Interviewer: The target is a stress responsive alpha/beta barrel protein from Lachnospiraceae.

Target sequence: MVKHIVLWKFQEQLDPQQRKEAGEKMREILEPLKEVIPGVISLRIETDSLDGSNRDVMLFGEYESEEALNNYAVHPAHVEAGKYVRSVTCERACFDYQVREG

Starting minibinder: SREEVLREIAKLRSMASNAEGALKEALKEGPDSPIALFIAAIMLKKSSSLKRFLEEKYREGEISEEEYEKAREFLNGLMRFYRSFFENQ

Predicted structure:
């Protein structure tokens, strides 16, 4: 199992209401991809960051394998969703890791 | 086995088709797009790894010469294309 963590800031020109709407739309567009893209176990968008956070929105994804993550990265449905995400976010950071087995 | 190699090549052919579309979108950010470079790195790594697997199975006699040549041409083509991303063509 592989985990995929992405953090972004919202673009500076977005006011608080626009940020709320952007987070909601990102959730609506990204979370359903687990039903469309094979090998995706879960996708979760988190938008209510605590004051100490230096990012505004997070995607947390779980995939059956590194192959599944790589297929997701290039999948047409994910690419299409990325157009909106790119229009409202900046300063993307990403961390991918393999779950250690017990 | 022969079946494993051919299956992995078929998967890579499908992934290569998707990667082309993803790359076109990523390049709209410019030639230095981190996502475009990530896609190119994935594709180069996968094609290189699968080529080594193909060579091994061919040496073991599990792959016909016709299957080997067809797969090798495909993999070499992918490697040439994606390697060029890091050479600033």
């Amino acid at each position: 199992m592989v985990k995929h963590i992405v953090l972004w800031k919202f673009q500076e020109q977005l006011d608080p209401q626009q940020r709320k709407e952007a987070g909601e739309k990102m959730r609506e567009i990204l979370e359903p991809l687990k039903e469309v893209i094979p090998g995706v176990i879960s996708l979760r968008i988190e938008t209510d960051s605590l004051d100490g956070s230096n990012r505004d929105v997070m995607l947390f994804g779980e995939y059956e394998s590194e192959e599944a993550l790589n297929n997701y990265a290039v999948h047409p449905a994910h690419v299409e969703a990325g157009k909106y995400v790119r229009s409202v976010t900046c300063e993307r950071a990403c961390f991918d890791y393999q779950v250690r087995e017990g | 086995s022969r079946e494993e190699v051919l299956r992995e090549i078929a998967k890579l052919r499908s992934m290569a088709s998707n990667a082309e579309g993803a790359l076109k979108e990523a390049l709209k950010e410019g030639p230095d797009s981190p996502i475009a470079l990530f896609i190119a790195a994935i594709m180069l790594k996968k094609s290189s790894s699968l080529k080594r697997f193909l060579e091994e199975k061919y040496r073991e006699g599990e792959i016909s010469e016709e299957e080997y040549e067809k797969a090798r041409e495909f993999l070499n083509g992918l490697m040439r294309f994606y390697r060029s991303f890091f050479e600033n063509q």

Designer: All structures and shifts in binding here are predictions, not measurements.

Interviewer: What does K28E+I35T do? Binder Lys28 has no stable target contact, and Ile35 grazes target Arg92.

Designer: It is expected to reduce affinity, so the start remains the working design. No reliable pose emerges to show which change is responsible.

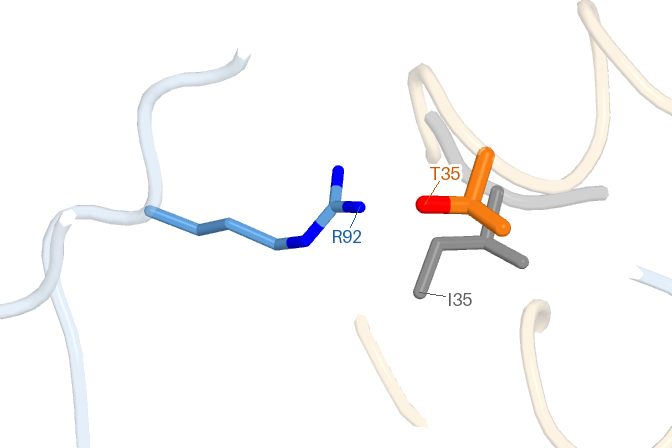
I35T near target Arg92, with the old side chain gray, the new one orange and target residues blue. In every panel, a dashed line is a polar contact in that particular model; the text counts only contacts that most of the models share.

Interviewer: And G30N+I35E+S47T+E65K? Of these binder residues, only Ile35 reaches the target, brushing Arg92.

Designer: Predicted affinity falls sharply. The binder cannot be placed with confidence, so the cause stays open.

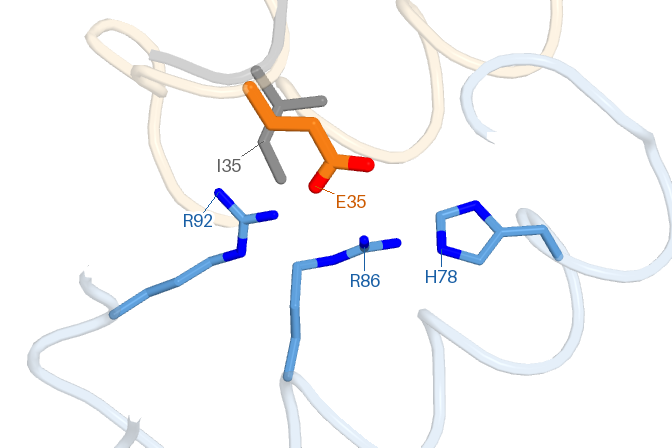
I35E with target His78, Arg86 and Arg92.

Interviewer: What about G21E alone? Gly21, in the binder's first helix, has no consistent target partner.

Designer: That is expected to reduce affinity greatly, and leaves no dependable pose. Glutamate's bulk or charge may be awkward in this particular design, though no contact confirms it.

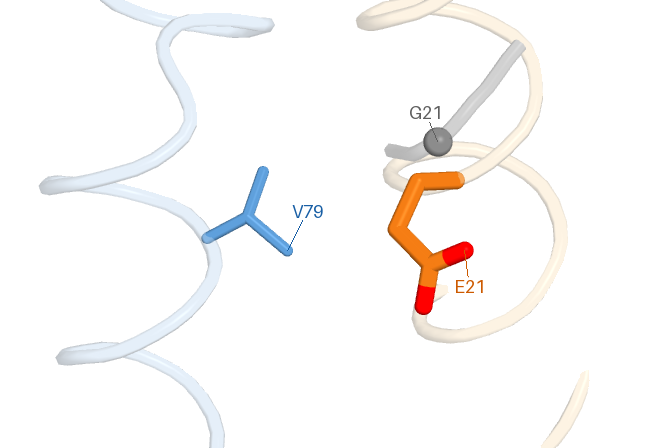
G21E with target Val79.

Interviewer: Take A22G+K28E+F38K+F53Y. Binder Ala22 rests on target Val74, Phe38 skims target Asn70 and Ala73, and the other two lack stable contacts.

Designer: This variant is expected to enhance affinity greatly and becomes the working design. The pose shifts, with Gly22 lightly touching target Val74, His75, Pro76 and Val79. Glu28 forms a salt bridge with target Lys83, despite lying near target Glu80. Lys38 sits near the target's similarly charged Arg92, and Tyr53 stays unengaged.

Binder Lys11 gains packing against target Glu67, and Met15 against target Glu67 and Asn71. Both Met15 and Asn18 lose packing on target Val74, and Asn18 on target Pro76. The smaller residue at 22 and the new bridge may improve the fit, but no change is isolated.

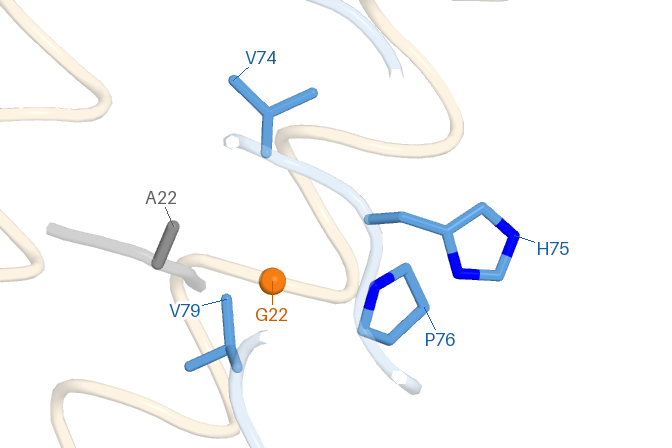
A22G with target Val74, His75, Pro76 and Val79.

Interviewer: How does E25L fare? Binder Glu25 lies against target Pro76 and Val79, near Glu80, with a salt bridge and a backbone hydrogen bond to target Lys83.

Designer: Enhanced affinity is expected, and the change is kept. Leu25 retains the packing on target Pro76 and the backbone bond. Removing a negative charge beside target Glu80 probably outweighs losing the salt bridge.

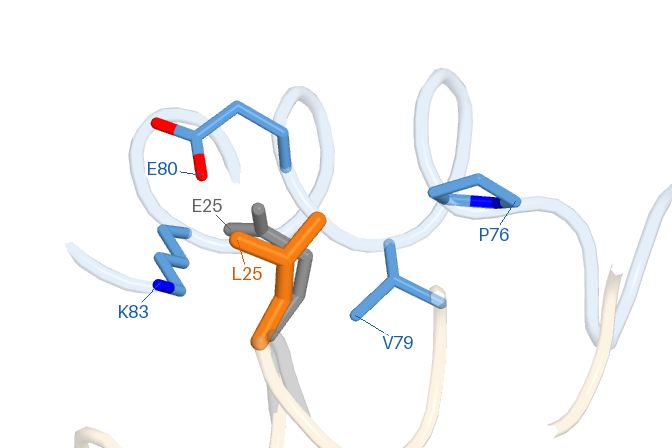
E25L with target Pro76, Val79, Glu80 and Lys83.

Interviewer: And A19P+K46R? Binder Ala19 sits against target Val74, while Lys46, in the second helix, pairs with target Glu67.

Designer: The pair is expected to reduce affinity considerably. The binder sits differently, with neither new residue engaged. Proline may distort the first helix, although its effect cannot be separated from arginine's.

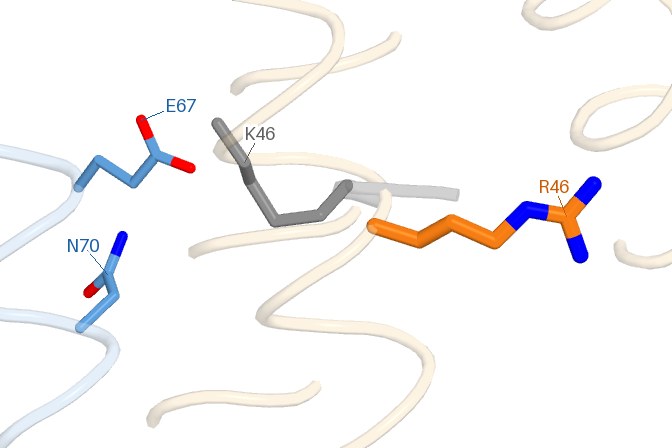
K46R with target Glu67 and Asn70.

Interviewer: What of I35E by itself? In the working design, Ile35 nestles against target Val79 and Arg86.

Designer: Modelled affinity drops. Glu35 has no lasting target contact in the resulting, different pose. This spot probably favors a hydrophobic side chain, which can cover valine and the nonpolar stem of arginine.

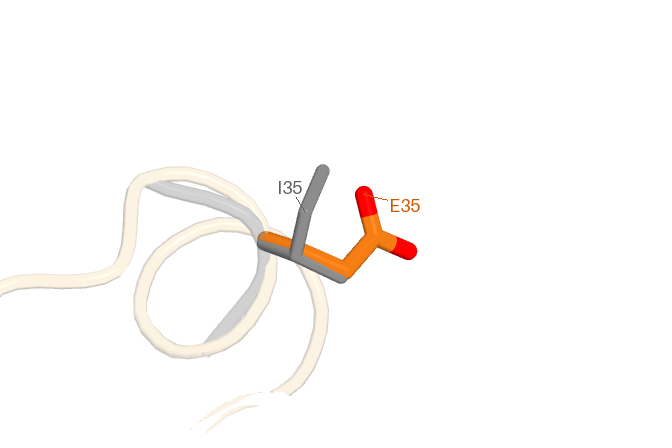
I35E, with the old binder overlaid on the new pose and no target residue close enough to draw.

Interviewer: Consider L25E+M79K. Binder Leu25 meets target Pro76 and Lys83; Met79, in the binder's third helix, has no regular target contact.

Designer: A large reduction in affinity is expected. In a shifted pose, Glu25 regains its bridge to target Lys83 and touches Pro76, Val79 and Glu80, while binder Lys79 finds no partner. Repulsion from target Glu80 is plausible, but M79K could contribute.

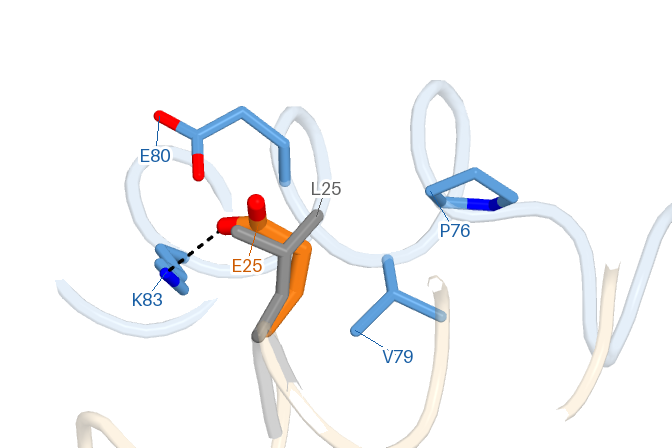
L25E with target Pro76, Val79, Glu80 and Lys83.

Interviewer: What happens with G22Y+L25E+E29D+K38I? Binder Gly22 and Leu25 adjoin target Pro76, Glu29 leans on target Lys83 and bridges to Arg86, and binder Lys38 lies near target Arg92.

Designer: This is expected to reduce affinity steeply. No trustworthy pose results, so crowding by tyrosine and repulsion at 25 are only possibilities.

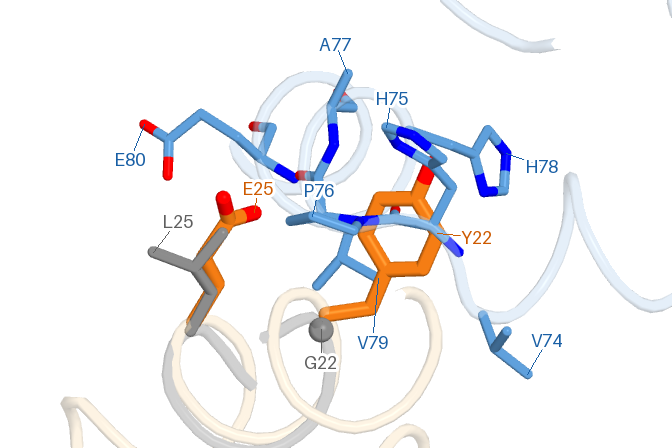
G22Y+L25E overlaid on the earlier design's pose, with target residues Val74 through Glu80.

Interviewer: And A19D+L25E+A26V+E29Q? Ala19 covers target Val74 and Ala26 grazes target Val79, while Leu25 and Glu29 have the contacts just described.

Designer: Predicted affinity is much lower. The binder adopts another pose, with none of the four holding the target. Adding acids where the binder meets nonpolar residues may be costly, but individual effects are unresolved.

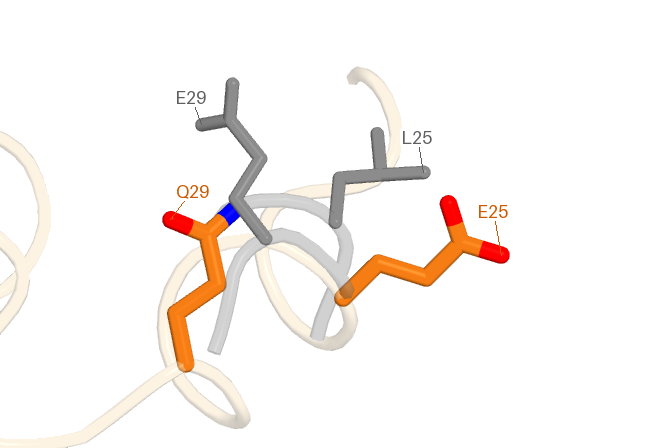
L25E+E29Q, with the old binder overlaid on the new pose and no target residue within drawing range.

Interviewer: How about L25V+K46S? Leu25 contacts target Pro76 and bonds through its backbone to target Lys83; Lys46 bridges to target Glu67.

Designer: The variant is expected to enhance affinity, making it the working design. Val25 fits against target Pro76, Val79 and Glu80 and keeps the backbone bond. Ser46 gives up the bridge and just brushes target Asn70. Valine's broader packing may explain the gain, though the changes come together.

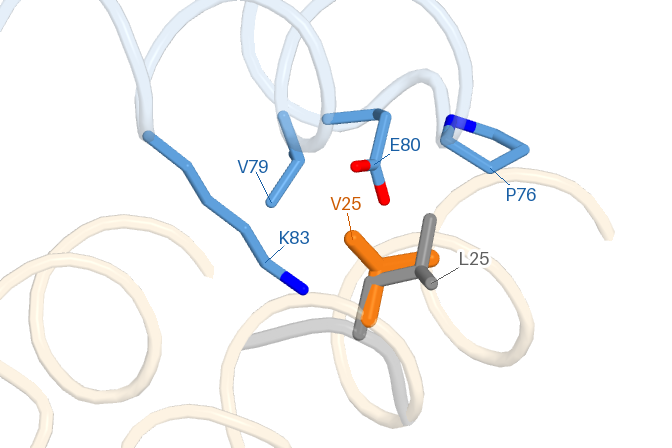
L25V with target Pro76, Val79, Glu80 and Lys83.

Interviewer: What does G21E+E29D do? Gly21 now skims target Pro76, and Glu29 still engages target Lys83 and Arg86.

Designer: Expected affinity is about level, so the working design stays. Glu21 packs against target Pro76 as Val25 loses that contact. Asp29 bridges to target Lys83, and binder Pro34 settles against target Arg86. These exchanges may cancel out. The earlier penalty for G21E apparently depends on the surrounding sequence or pose.

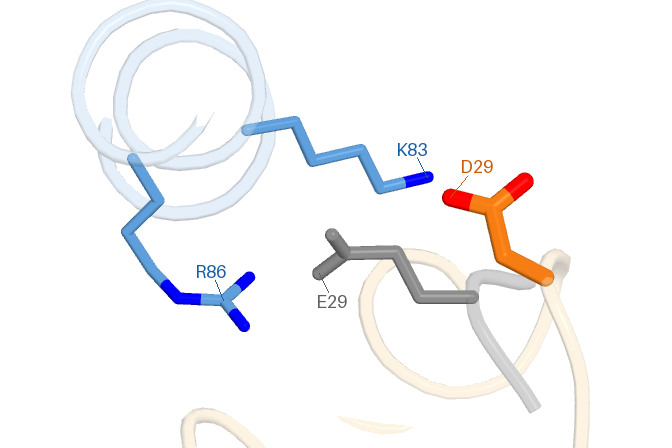
E29D with target Lys83 and Arg86.

Interviewer: And G22A+V25E? Gly22 lightly meets target Val74, His75, Pro76 and Val79, while Val25 covers target Pro76, Val79 and Glu80.

Designer: Restoring these starting residues is expected to reduce affinity greatly. There is no reliable pose, but an extra methyl in a tight space and an acid near target Glu80 would fit the earlier results.

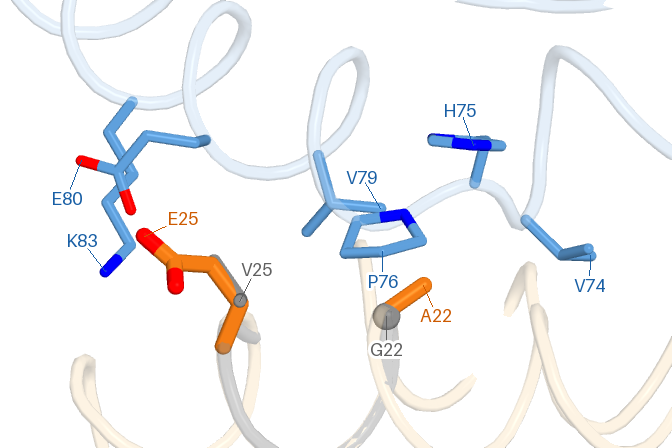
G22A+V25E overlaid on the earlier design's pose, with target Val74, His75, Pro76, Val79, Glu80 and Lys83.

Interviewer: What about K11Q? Binder Lys11 forms a salt bridge with target Glu67.

Designer: Predicted affinity hardly moves, and Lys11 stays. Gln11 has no persistent target contact, suggesting the bridge adds little, as is common for charge pairs exposed to water.

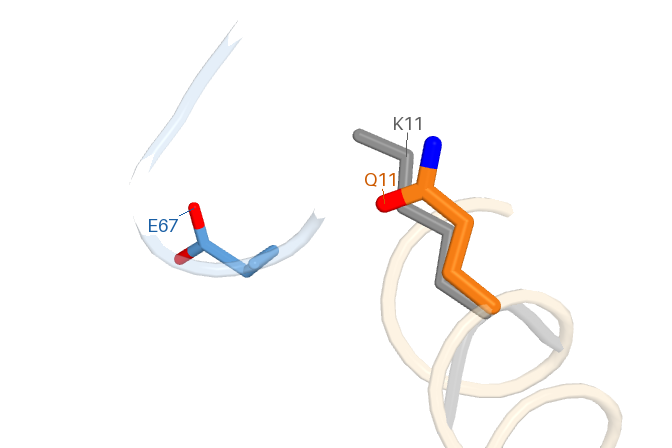
K11Q with target Glu67.

Interviewer: Consider E8L+G21S+E28K+E29Q. Glu8 lies near target Glu67 and Gly21 brushes target Pro76. Glu28 and Glu29 bridge to target Lys83 and Arg86, respectively.

Designer: Together they are expected to reduce affinity sharply. The pose changes, leaving all four disengaged. Losing both acids opposite positive target residues is a likely cause, though it is not isolated.

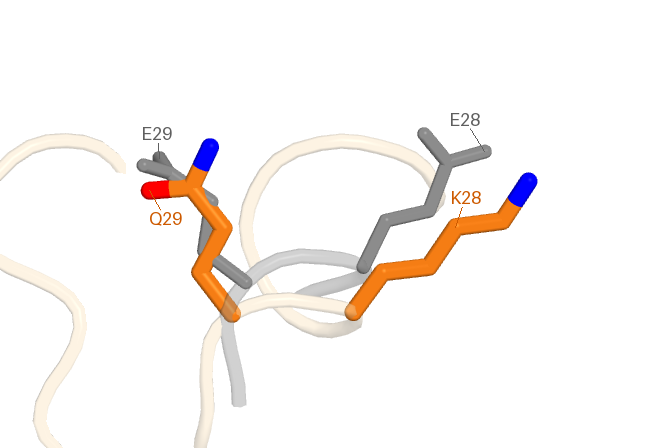
E28K+E29Q, with the old binder overlaid on the new pose and no target residue near enough to show.

Interviewer: How does V25N fare? Val25 rests on target Pro76, Val79 and Glu80.

Designer: Affinity is expected to stay about the same, and valine is retained. Asn25 hydrogen-bonds to the backbone of target Pro76, packs against Val79 and preserves the backbone bond to Lys83. The added bond may offset lost packing, so a neutral polar residue appears acceptable.

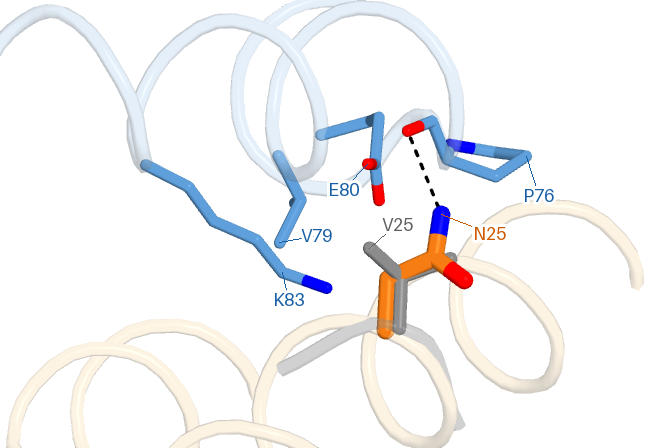
V25N with target Pro76, Val79, Glu80 and Lys83.

Interviewer: And V25K+E29M+I39A+I42T? Val25 adjoins target Pro76, Val79 and Glu80, and Glu29 pairs with target Arg86. Both isoleucines cover target Val74, with Ile42 also meeting target Asn70.

Designer: A large loss of affinity is predicted. The binder lies differently, with no stable target contact from these positions. Trimming hydrophobic side chains and removing a salt bridge could both matter.

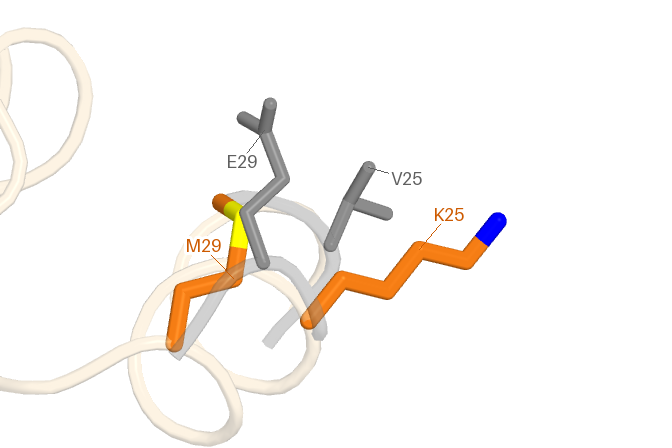
V25K+E29M, with the old binder overlaid on the new pose and no target residue close enough to appear.

Interviewer: Which design comes out best overall?

Designer: The one carrying A22G+E25V+K28E+F38K+K46S+F53Y. It is expected to enhance affinity greatly over the start, and its interface is confidently predicted.

Final sequence: SREEVLREIAKLRSMASNAEGGLKVALEEGPDSPIALKIAAIMLKSSSSLKRYLEEKYREGEISEEEYEKAREFLNGLMRFYRSFFENQ

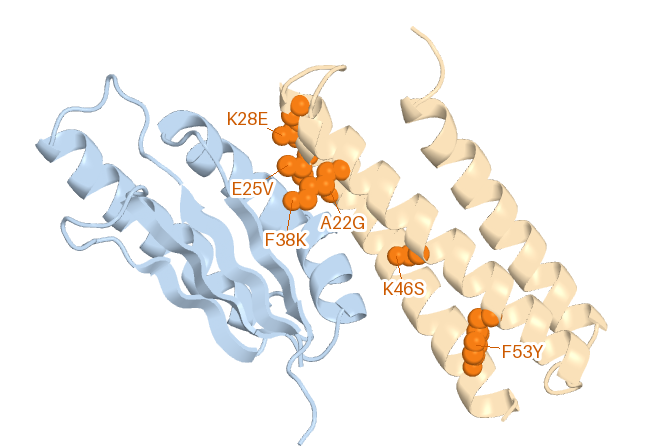
The whole final complex, with the target pale blue, the binder pale orange and side chains that differ from the start as orange spheres.

Interviewer: What does this target want from a binder?

Designer: The predictions favor nonpolar packing flanked by complementary charges. Binder Ala19, Ile39 and Ile42 cover target Val74, while Ile35 lies against target Val79 and Arg86. Binder Met15 meets target Asn70 and Asn71, and Asn18 hydrogen-bonds to the latter. Acids at binder positions 28 and 29 pair with target Lys83 and Arg86, whereas the bridge from Lys11 seems dispensable.

They also favor glycine at binder position 22 and an uncharged residue at 25, with valine and asparagine about equal. Single changes argue against glutamate at 25 or 35. With less certainty, because the evidence comes from combinations, the predictions discourage proline or aspartate at 19, enlarging 22, removing both acids at 28 and 29, and shrinking the isoleucines at 39 and 42.